The binder in this story covers a stretch of β-sheet on a DUF306 domain-containing protein from Microscilla, along with neighboring loops and the end of the chain. The surface mixes small, nonpolar and polar side chains with a few charges.

Target sequence: MFTLSSCDATKEQDVTPVALDGTWQLIGYQGAAGKLEQNTENINENPIIAFKQGDYGGSTLHNAYTGSYTLINSQYLVLTTPVSTLTTESQWGVKFLESLPQAENYNIDNQLLYMTLKGGEVRMVFQKMK

The starting design is an 81-residue minibinder that meets this surface with helices 1 and 4.

Starting sequence: MESADARLRRRMLRAYVRALRRDGFTREEIRRAALGERISAVARRWADSGNLQLLRHARFMVALSEPDPEVREELDRELRR

Co-folded model of the target and the binder:
């Protein structure tokens, strides 16, 4: 590590805000026992989220939503409550929008994004979209 | 082949257009906001009307990708429905 006056803009950190960059589709909710709760009947009901320049946003089946995010100490993710368009939404979409501000931390592994929710018992699992 | 950002932008655009039409915005206002080309003029109108949250959605859609002809064409199709 260097504390040199010339900023070391070329040195990559182990923590990667770049790795969070991308577009992610919800796969489901995974509990402590590892069981994955999914909605496989309608792929479009699974929300999509992206992160850009301190903002997050995406879509549920019927709505667009946005909010702000902060990364803390390379592992904590804090999301504000989303603001959403007001079309009647599926139960799956409502659950997702209510879960976003409950996220506490994240981990990325093999094109999967995990967001652990408050209480630590459940995490959202996303797959990175091509 | 369409990128994941472009697919998300299109889904957000559809939901956004639907919401704006319900609120009585004109086709031209919706088109300009969604494309980001004259967002400052539309943003002032939305701020005056208290619809600032919809401006944030438009800004996010612009941040997903630069405006391109396919997005413009898709918006035009949605406005004709």
């Amino acid at each position: 590590m260097f504390t040199l006056s010339s900023c070391d803009a070329t040195k990559e950190q182990d923590v990667t805000p770049v790795a969070l960059d991308g577009t992610w589709q919800l796969i489901g909710y995974q509990g402590a026992a590892g069981k994955l709760e999914q909605n496989t009947e309608n792929i479009n009901e699974n929300p999509i989220i992206a992160f850009k320049q301190g903002d997050y946003g995406g879509s549920t089946l019927h709505n667009a939503y946005t909010g702000s995010y902060t990364l803390i100490n390379s592992q904590y993710l804090v999301l504000t409550t989303p603001v959403s368009t007001l079309t009647t939404e599926s139960q799956w979409g409502v659950k997702f929008l209510e879960s976003l501000p409950q996220a506490e931390n994240y981990n990325i592994d093999n094109q999967l994004l995990y967001m652990t929710l408050k209480g630590g018992e459940v995490r959202m699992v996303f797959q990175k979209m091509k | 082949m369409e990128s994941a950002d472009a697919r998300l932008r299109r889904r957000m655009l559809r939901a956004y257009v639907r919401a704006l039409r319900r609120d009585g915005f004109t086709r031209e206002e919706i088109r300009r906001a969604a494309l980001g080309e004259r967002i400052s003029a539309v943003a002032r109108r939305w701020a005056d009307s208290g619809n600032l949250q919809l401006l944030r959605h438009a800004r996010f859609m612009v941040a997903l990708s630069e405006p391109d002809p396919e997005v413009r064409e898709e918006l035009d199709r949605e406005l004709r429905r």

All structures here, and the binding verdicts drawn from them, are computed rather than measured. Each round mutates the running best, and only a predicted gain is carried forward.

Round 1: what does R11H+R56H do? In helix 1, R11 hydrogen-bonds to target S59 and the backbone of N44 and T60, and rests against I48. In helix 4, R56 grazes target T66.

Result: a large predicted loss. The binder no longer has a reliable modelled position. Histidine is probably too short to replace arginine's hydrogen bonds, though either mutation could contribute.

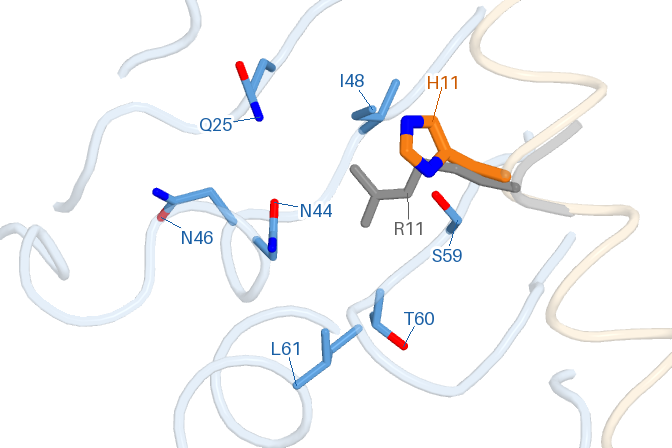
R11H, with the old side chain gray, the new one orange, and target residues including N44, I48, S59 and T60 blue. Dashes in these pictures mark polar contacts in a single prediction; the text follows the consensus of the predictions, so the two can differ.

Round 2: how does R22S+R56S fare? R22, in helix 1, hydrogen-bonds to target T87, while R56 skims target T66.

Result: the pair is predicted to be neutral. S22 makes no lasting contact, and S56 hydrogen-bonds to target T66. Either these arginines matter little or the new bond offsets the lost one.

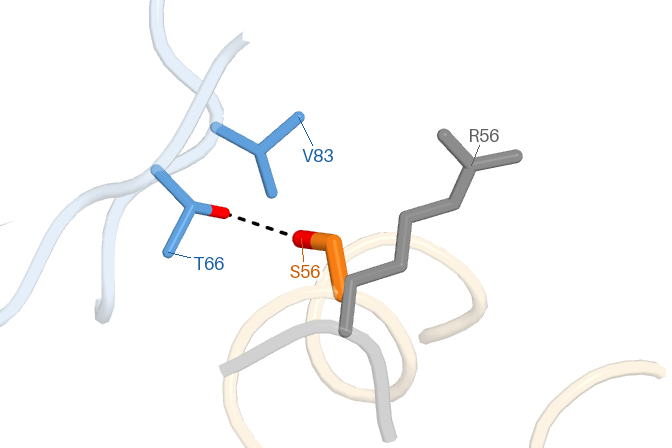
R56S beside target T66 and V83.

Round 3: what about F60N alone? This helix 4 ring lies across target A50, K52, D55, Y56, G57 and T66.

Result: F60N is predicted to be deleterious. N60 touches only target T66, forming a hydrogen bond there. Binder R7 and H57 also lose contacts, while R18 reaches target T87. A small amide seems a poor substitute for a ring that covers the sheet.

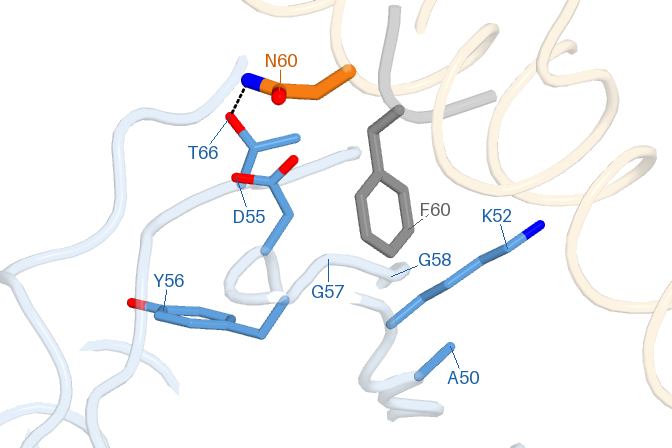
F60N with target A50, K52, Y56, G57 and T66.

Round 4: what happens with H57M? This helix 4 histidine leans on target T66.

Result: a predicted gain, so H57M joins the running best. M57 keeps that contact and adds target A64, Y65, S84 and T85. Its flexible, nonpolar chain likely fits between strand and loop better than a rigid, polar ring.

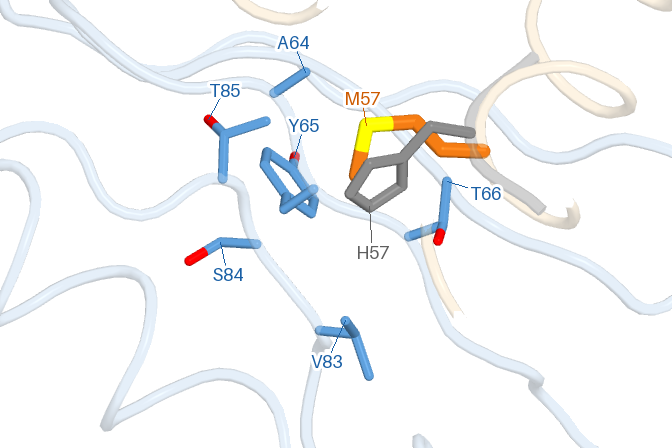
H57M among target A64, Y65, T66, S84 and T85.

Round 5: how does helix 1 take A4Y+D5Q? A4 sits against target T23 and M129. D5 hydrogen-bonds to target T23 and forms a salt bridge with K52.

Result: the pair is predicted to be strongly deleterious. Y4 meets target M129 and K130, but Q5 only brushes G22 and T23, and binder L8 and R11 shed contacts. Tyrosine's bulk may lift the helix just as the aspartate's bonds disappear.

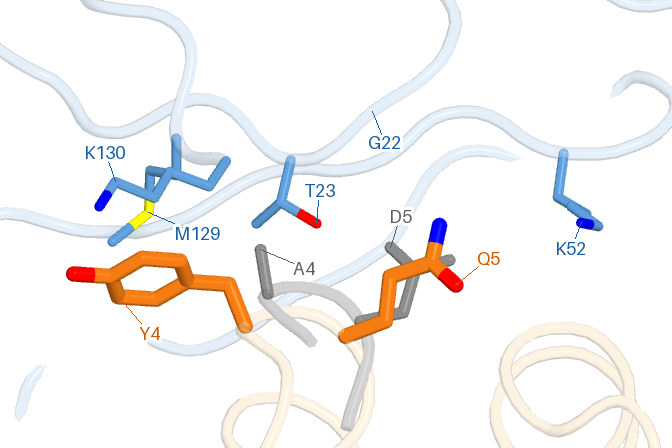
A4Y+D5Q near target T23, K52, M129 and K130.

Round 6: what follows from L8N+M57P? L8, in helix 1, touches target T23, I48 and G58, while M57 spans the target's A64–T66 strand and S84–T85 loop.

Result: a predicted loss. N8 retains only target I48, and P57 only T66. A few contacts appear elsewhere, but those with target K52 vanish. Reduced nonpolar coverage is a likely cause, and proline may also distort helix 4.

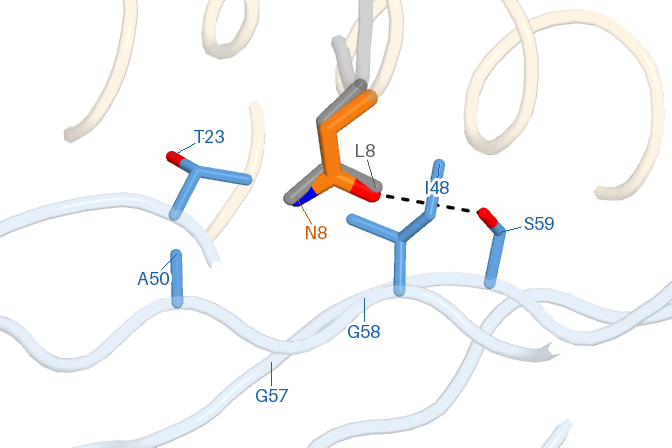
L8N beside target T23, I48 and G58.

Round 7: what does Q53F+L64Y do to helix 4? Q53 rests on target V83, and L64 on target K52.

Result: the predicted loss is large. F53 covers target V83, S84 and T85, while Y64 touches target A50 and hydrogen-bonds to T23. However, binder M57 loses the loop and D5 loses its salt bridge. The new rings may be displacing useful neighbors.

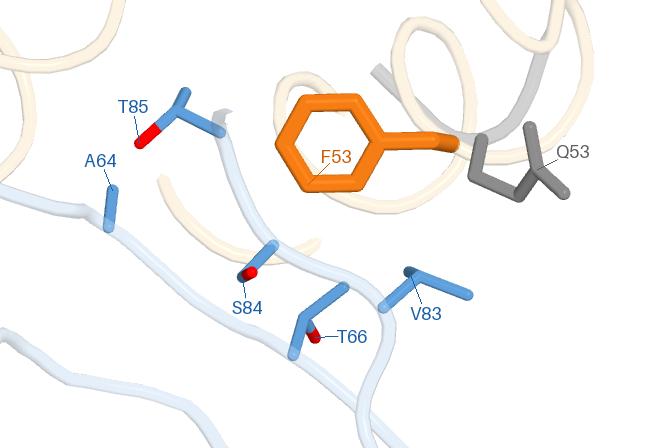
Q53F with target V83, S84 and T85.

Round 8: how about D5L+Y16N, both in helix 1? D5 bonds to target T23 and K52, whereas Y16 hardly reaches target T85.

Result: this is predicted to be strongly deleterious. No dependable binding position emerges. Leucine cannot make aspartate's polar bonds, and Y16 may support the binder's own fold.

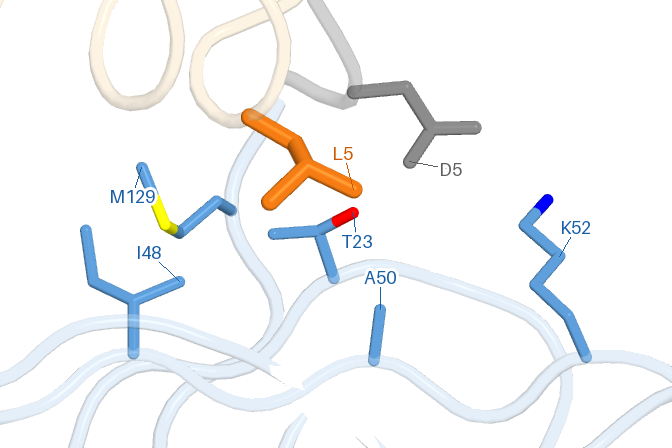
D5L laid onto the earlier design's pose, near target T23 and K52.

Round 9: what comes of Y16H+L64V? Y16 lies at the fringe of target T85, and L64 contacts target K52.

Result: a large predicted loss, with the binder's placement uncertain. These modest contacts do not explain so large an effect. Valine's poor fit in helices, or a structural role for Y16, might.

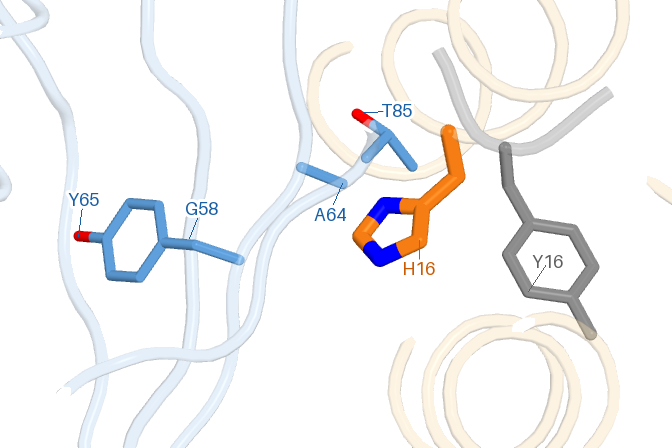
Y16H laid onto the earlier design's pose, near target A64, Y65 and T85.

Round 10: how does L8K+R11K fare? L8 covers target T23, I48 and G58, and R11 bonds to target N44, S59 and T60.

Result: the lysines are predicted to be strongly deleterious. The modelled complex becomes unreliable. K8 would plausibly bury a charge, while K11 keeps arginine's charge but lacks its broad fan of hydrogen-bond donors.

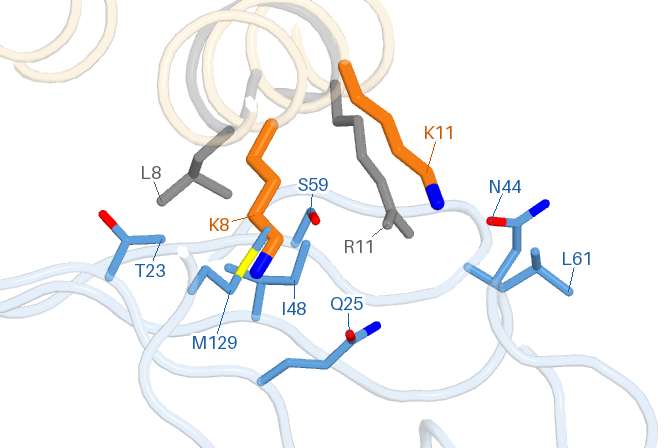
L8K+R11K laid onto the earlier design's pose, near target T23, N44, I48 and S59.

Round 11: what is the effect of R11E+F60M? R11 bonds to the target backbone, and F60 covers the sheet around target G57.

Result: a large predicted loss, leaving no trustworthy arrangement to inspect. Glutamate cannot donate hydrogen bonds to backbone carbonyls and methionine has no flat face, so both may contribute.

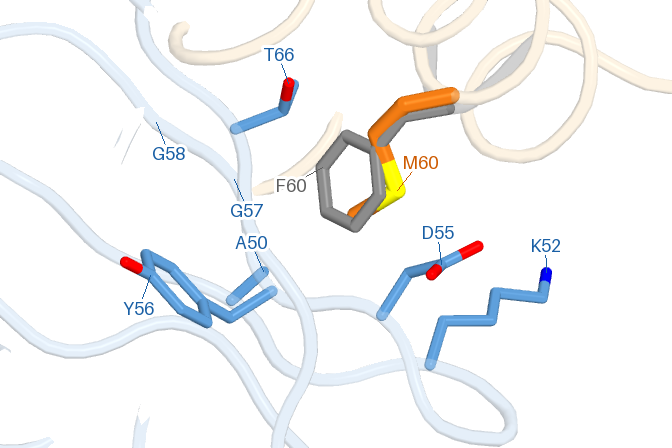
F60M with target A50, D55, Y56, G57 and T66.

Round 12: what about R7Y+M12N in helix 1? R7 hydrogen-bonds to the backbone of target K130, and M12 lies against target G58 and A64.

Result: the pair is predicted to be strongly deleterious. The binder cannot be placed with confidence. It may miss arginine's bond, methionine's nonpolar cover, or both.

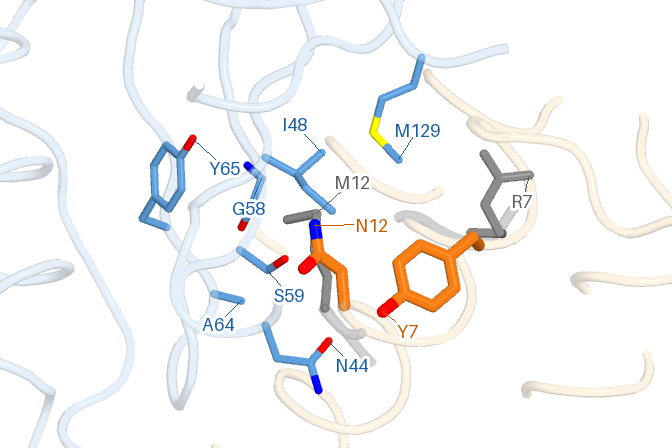
R7Y+M12N near target I48, G58, A64 and M129.

Round 13: what does L8F+V71Y do? L8 contacts target T23, I48 and G58, while V71, in helix 5, has no stable target contact.

Result: the pair is predicted to be beneficial and is carried forward. F8 keeps leucine's partners and adds target I49, A50 and M129, while Y71 stays off the interface. Binder R11 gains target E45, although D5 loses its bonds to target T23 and K52. The ring's wider coverage is a plausible explanation, but L8F is not tested alone.

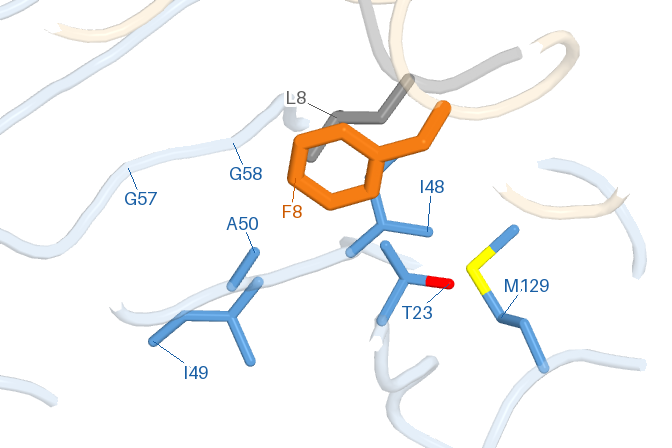
L8F among target T23, I48, I49, A50, G58 and M129.

Round 14: how does R11H+L54F play out? R11 now bonds to the backbone of target E45, N46 and T60 and forms a salt bridge with E45. L54, in helix 4, touches target T85.

Result: a large predicted loss, with no credible docked position. As in round 1, histidine's short reach is a suspect, though F54 could also interfere.

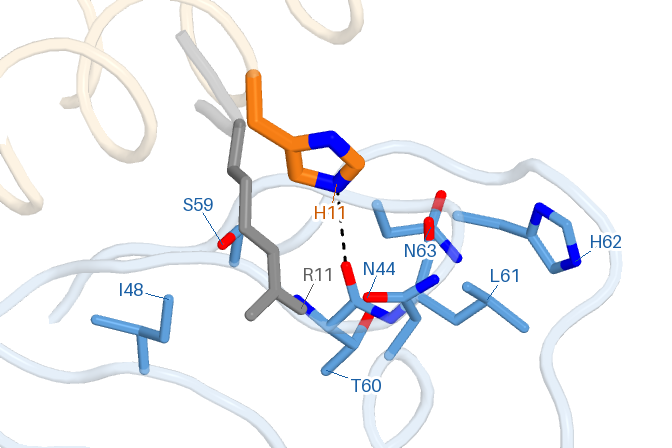
R11H near target N44, I48, S59 and T60.

Round 15: what happens with A4G+A47G? A4 now sits against target M129 and K130. A47, in helix 3, makes no consistent target contact.

Result: a predicted gain, and both glycines stay. G4 makes a backbone-to-backbone hydrogen bond with target K130. D5 regains target T23, R11 the backbone of target N44, and M12 target A64, while some contacts go, including the salt bridge to target E45. Glycine usually destabilizes helices, but at position 4 it may let helix 1 settle closer. The share due to A47G is unknown.

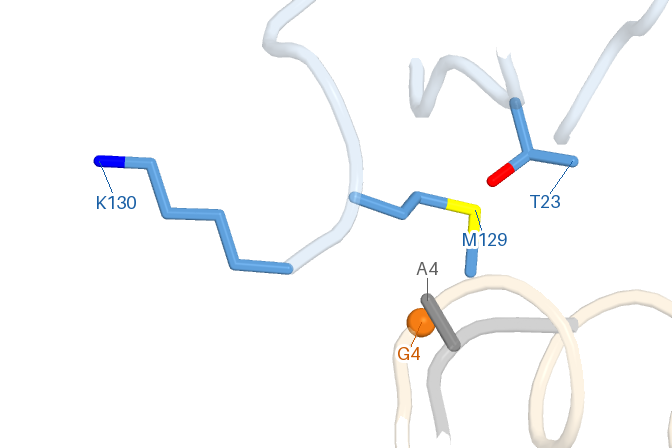
A4G beside target T23, M129 and K130.

Round 16: how does helix 1 respond to A19L+R22L? A19 touches target T85. R22 hydrogen-bonds to target T87 and the backbone of L86.

Result: the leucines are predicted to be strongly deleterious. The binder finds no convincing placement. Since round 2 tolerates replacing R22, crowding at position 19 seems the likelier cause.

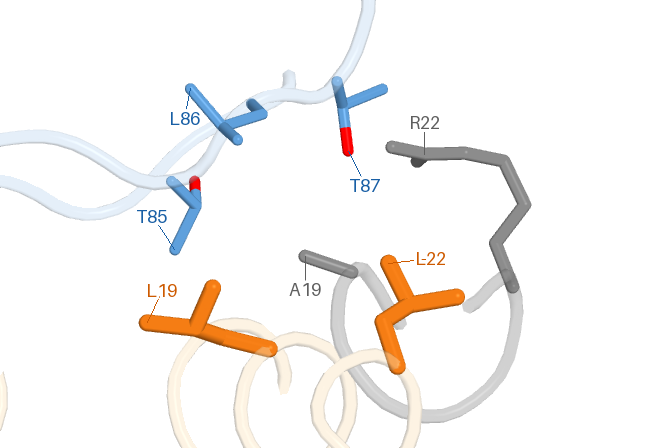
A19L+R22L beside target T85, L86 and T87.

Round 17: what comes of R22E+W46F? R22 bonds to target L86 and T87, and W46, in helix 3, just brushes target L86.

Result: the pair is predicted to be beneficial and enters the running best. E22 only grazes target T87, and F46 has no lasting target contact. M57 regains target Y65 but loses V83, and binder M12 and L64 also shed contacts. These changes do not explain the gain, which may arise within the binder.

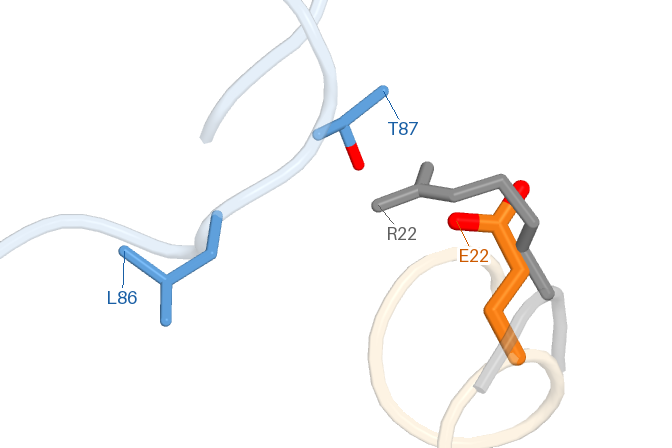
R22E beside target L86 and T87.

Round 18: what does D5Q+R11H do? D5 hydrogen-bonds to target T23, and R11 to the backbone of target N44, E45, N46 and T60.

Result: a large predicted loss. Q5 merely skims target T23 and K130, as H11 does target S59. G4 loses its backbone bond, and F8 loses target I49 and M129, suggesting that helix 1 loosens without its polar anchors.

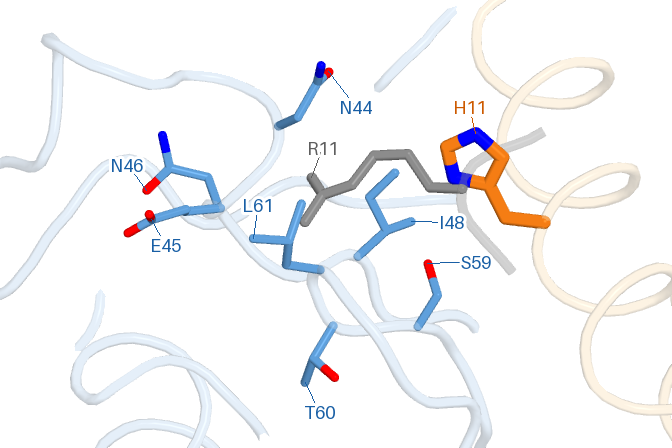
R11H with target N44, E45, N46, S59 and T60.

The overall best is the round 17 design, carrying A4G+L8F+R22E+W46F+A47G+H57M+V71Y. It is a large predicted gain over the start, with a confidently modelled interface.

Final sequence: MESGDARFRRRMLRAYVRALREDGFTREEIRRAALGERISAVARRFGDSGNLQLLRMARFMVALSEPDPEYREELDRELRR

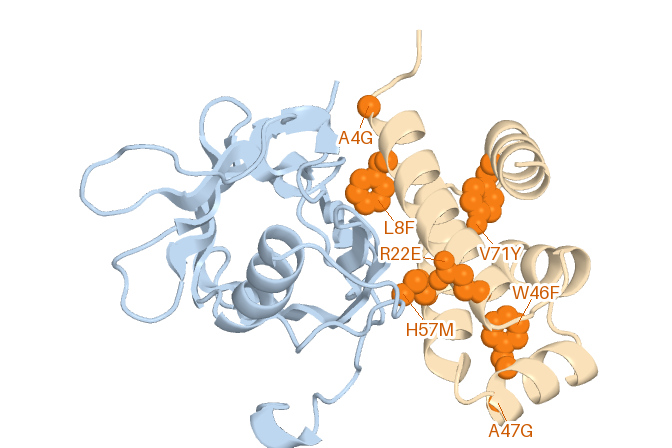
The final complex, with the target pale blue, the binder pale orange, and side chains that differ from the start as orange spheres.

So what does this target want? The predictions favor broad nonpolar side chains across its sheet: phenylalanine at binder position 8 over target I48–A50, phenylalanine at 60 over target G57, and methionine at 57 between strand and loop. Only positions 57 and 60 are tested by single mutations. The main polar anchor appears to be arginine at 11, reaching the target backbone. Every variant replacing it is a large predicted loss, although each carries a second mutation.

Around that core, the predictions favor small binder residues at 4 and 19, and keeping D5, R7, M12, Y16 and L64, while position 22 can do without its arginine. They argue against polar replacements at 8, 12 and 60, proline at 57, and added bulk that wins its own contacts at a neighbor's expense.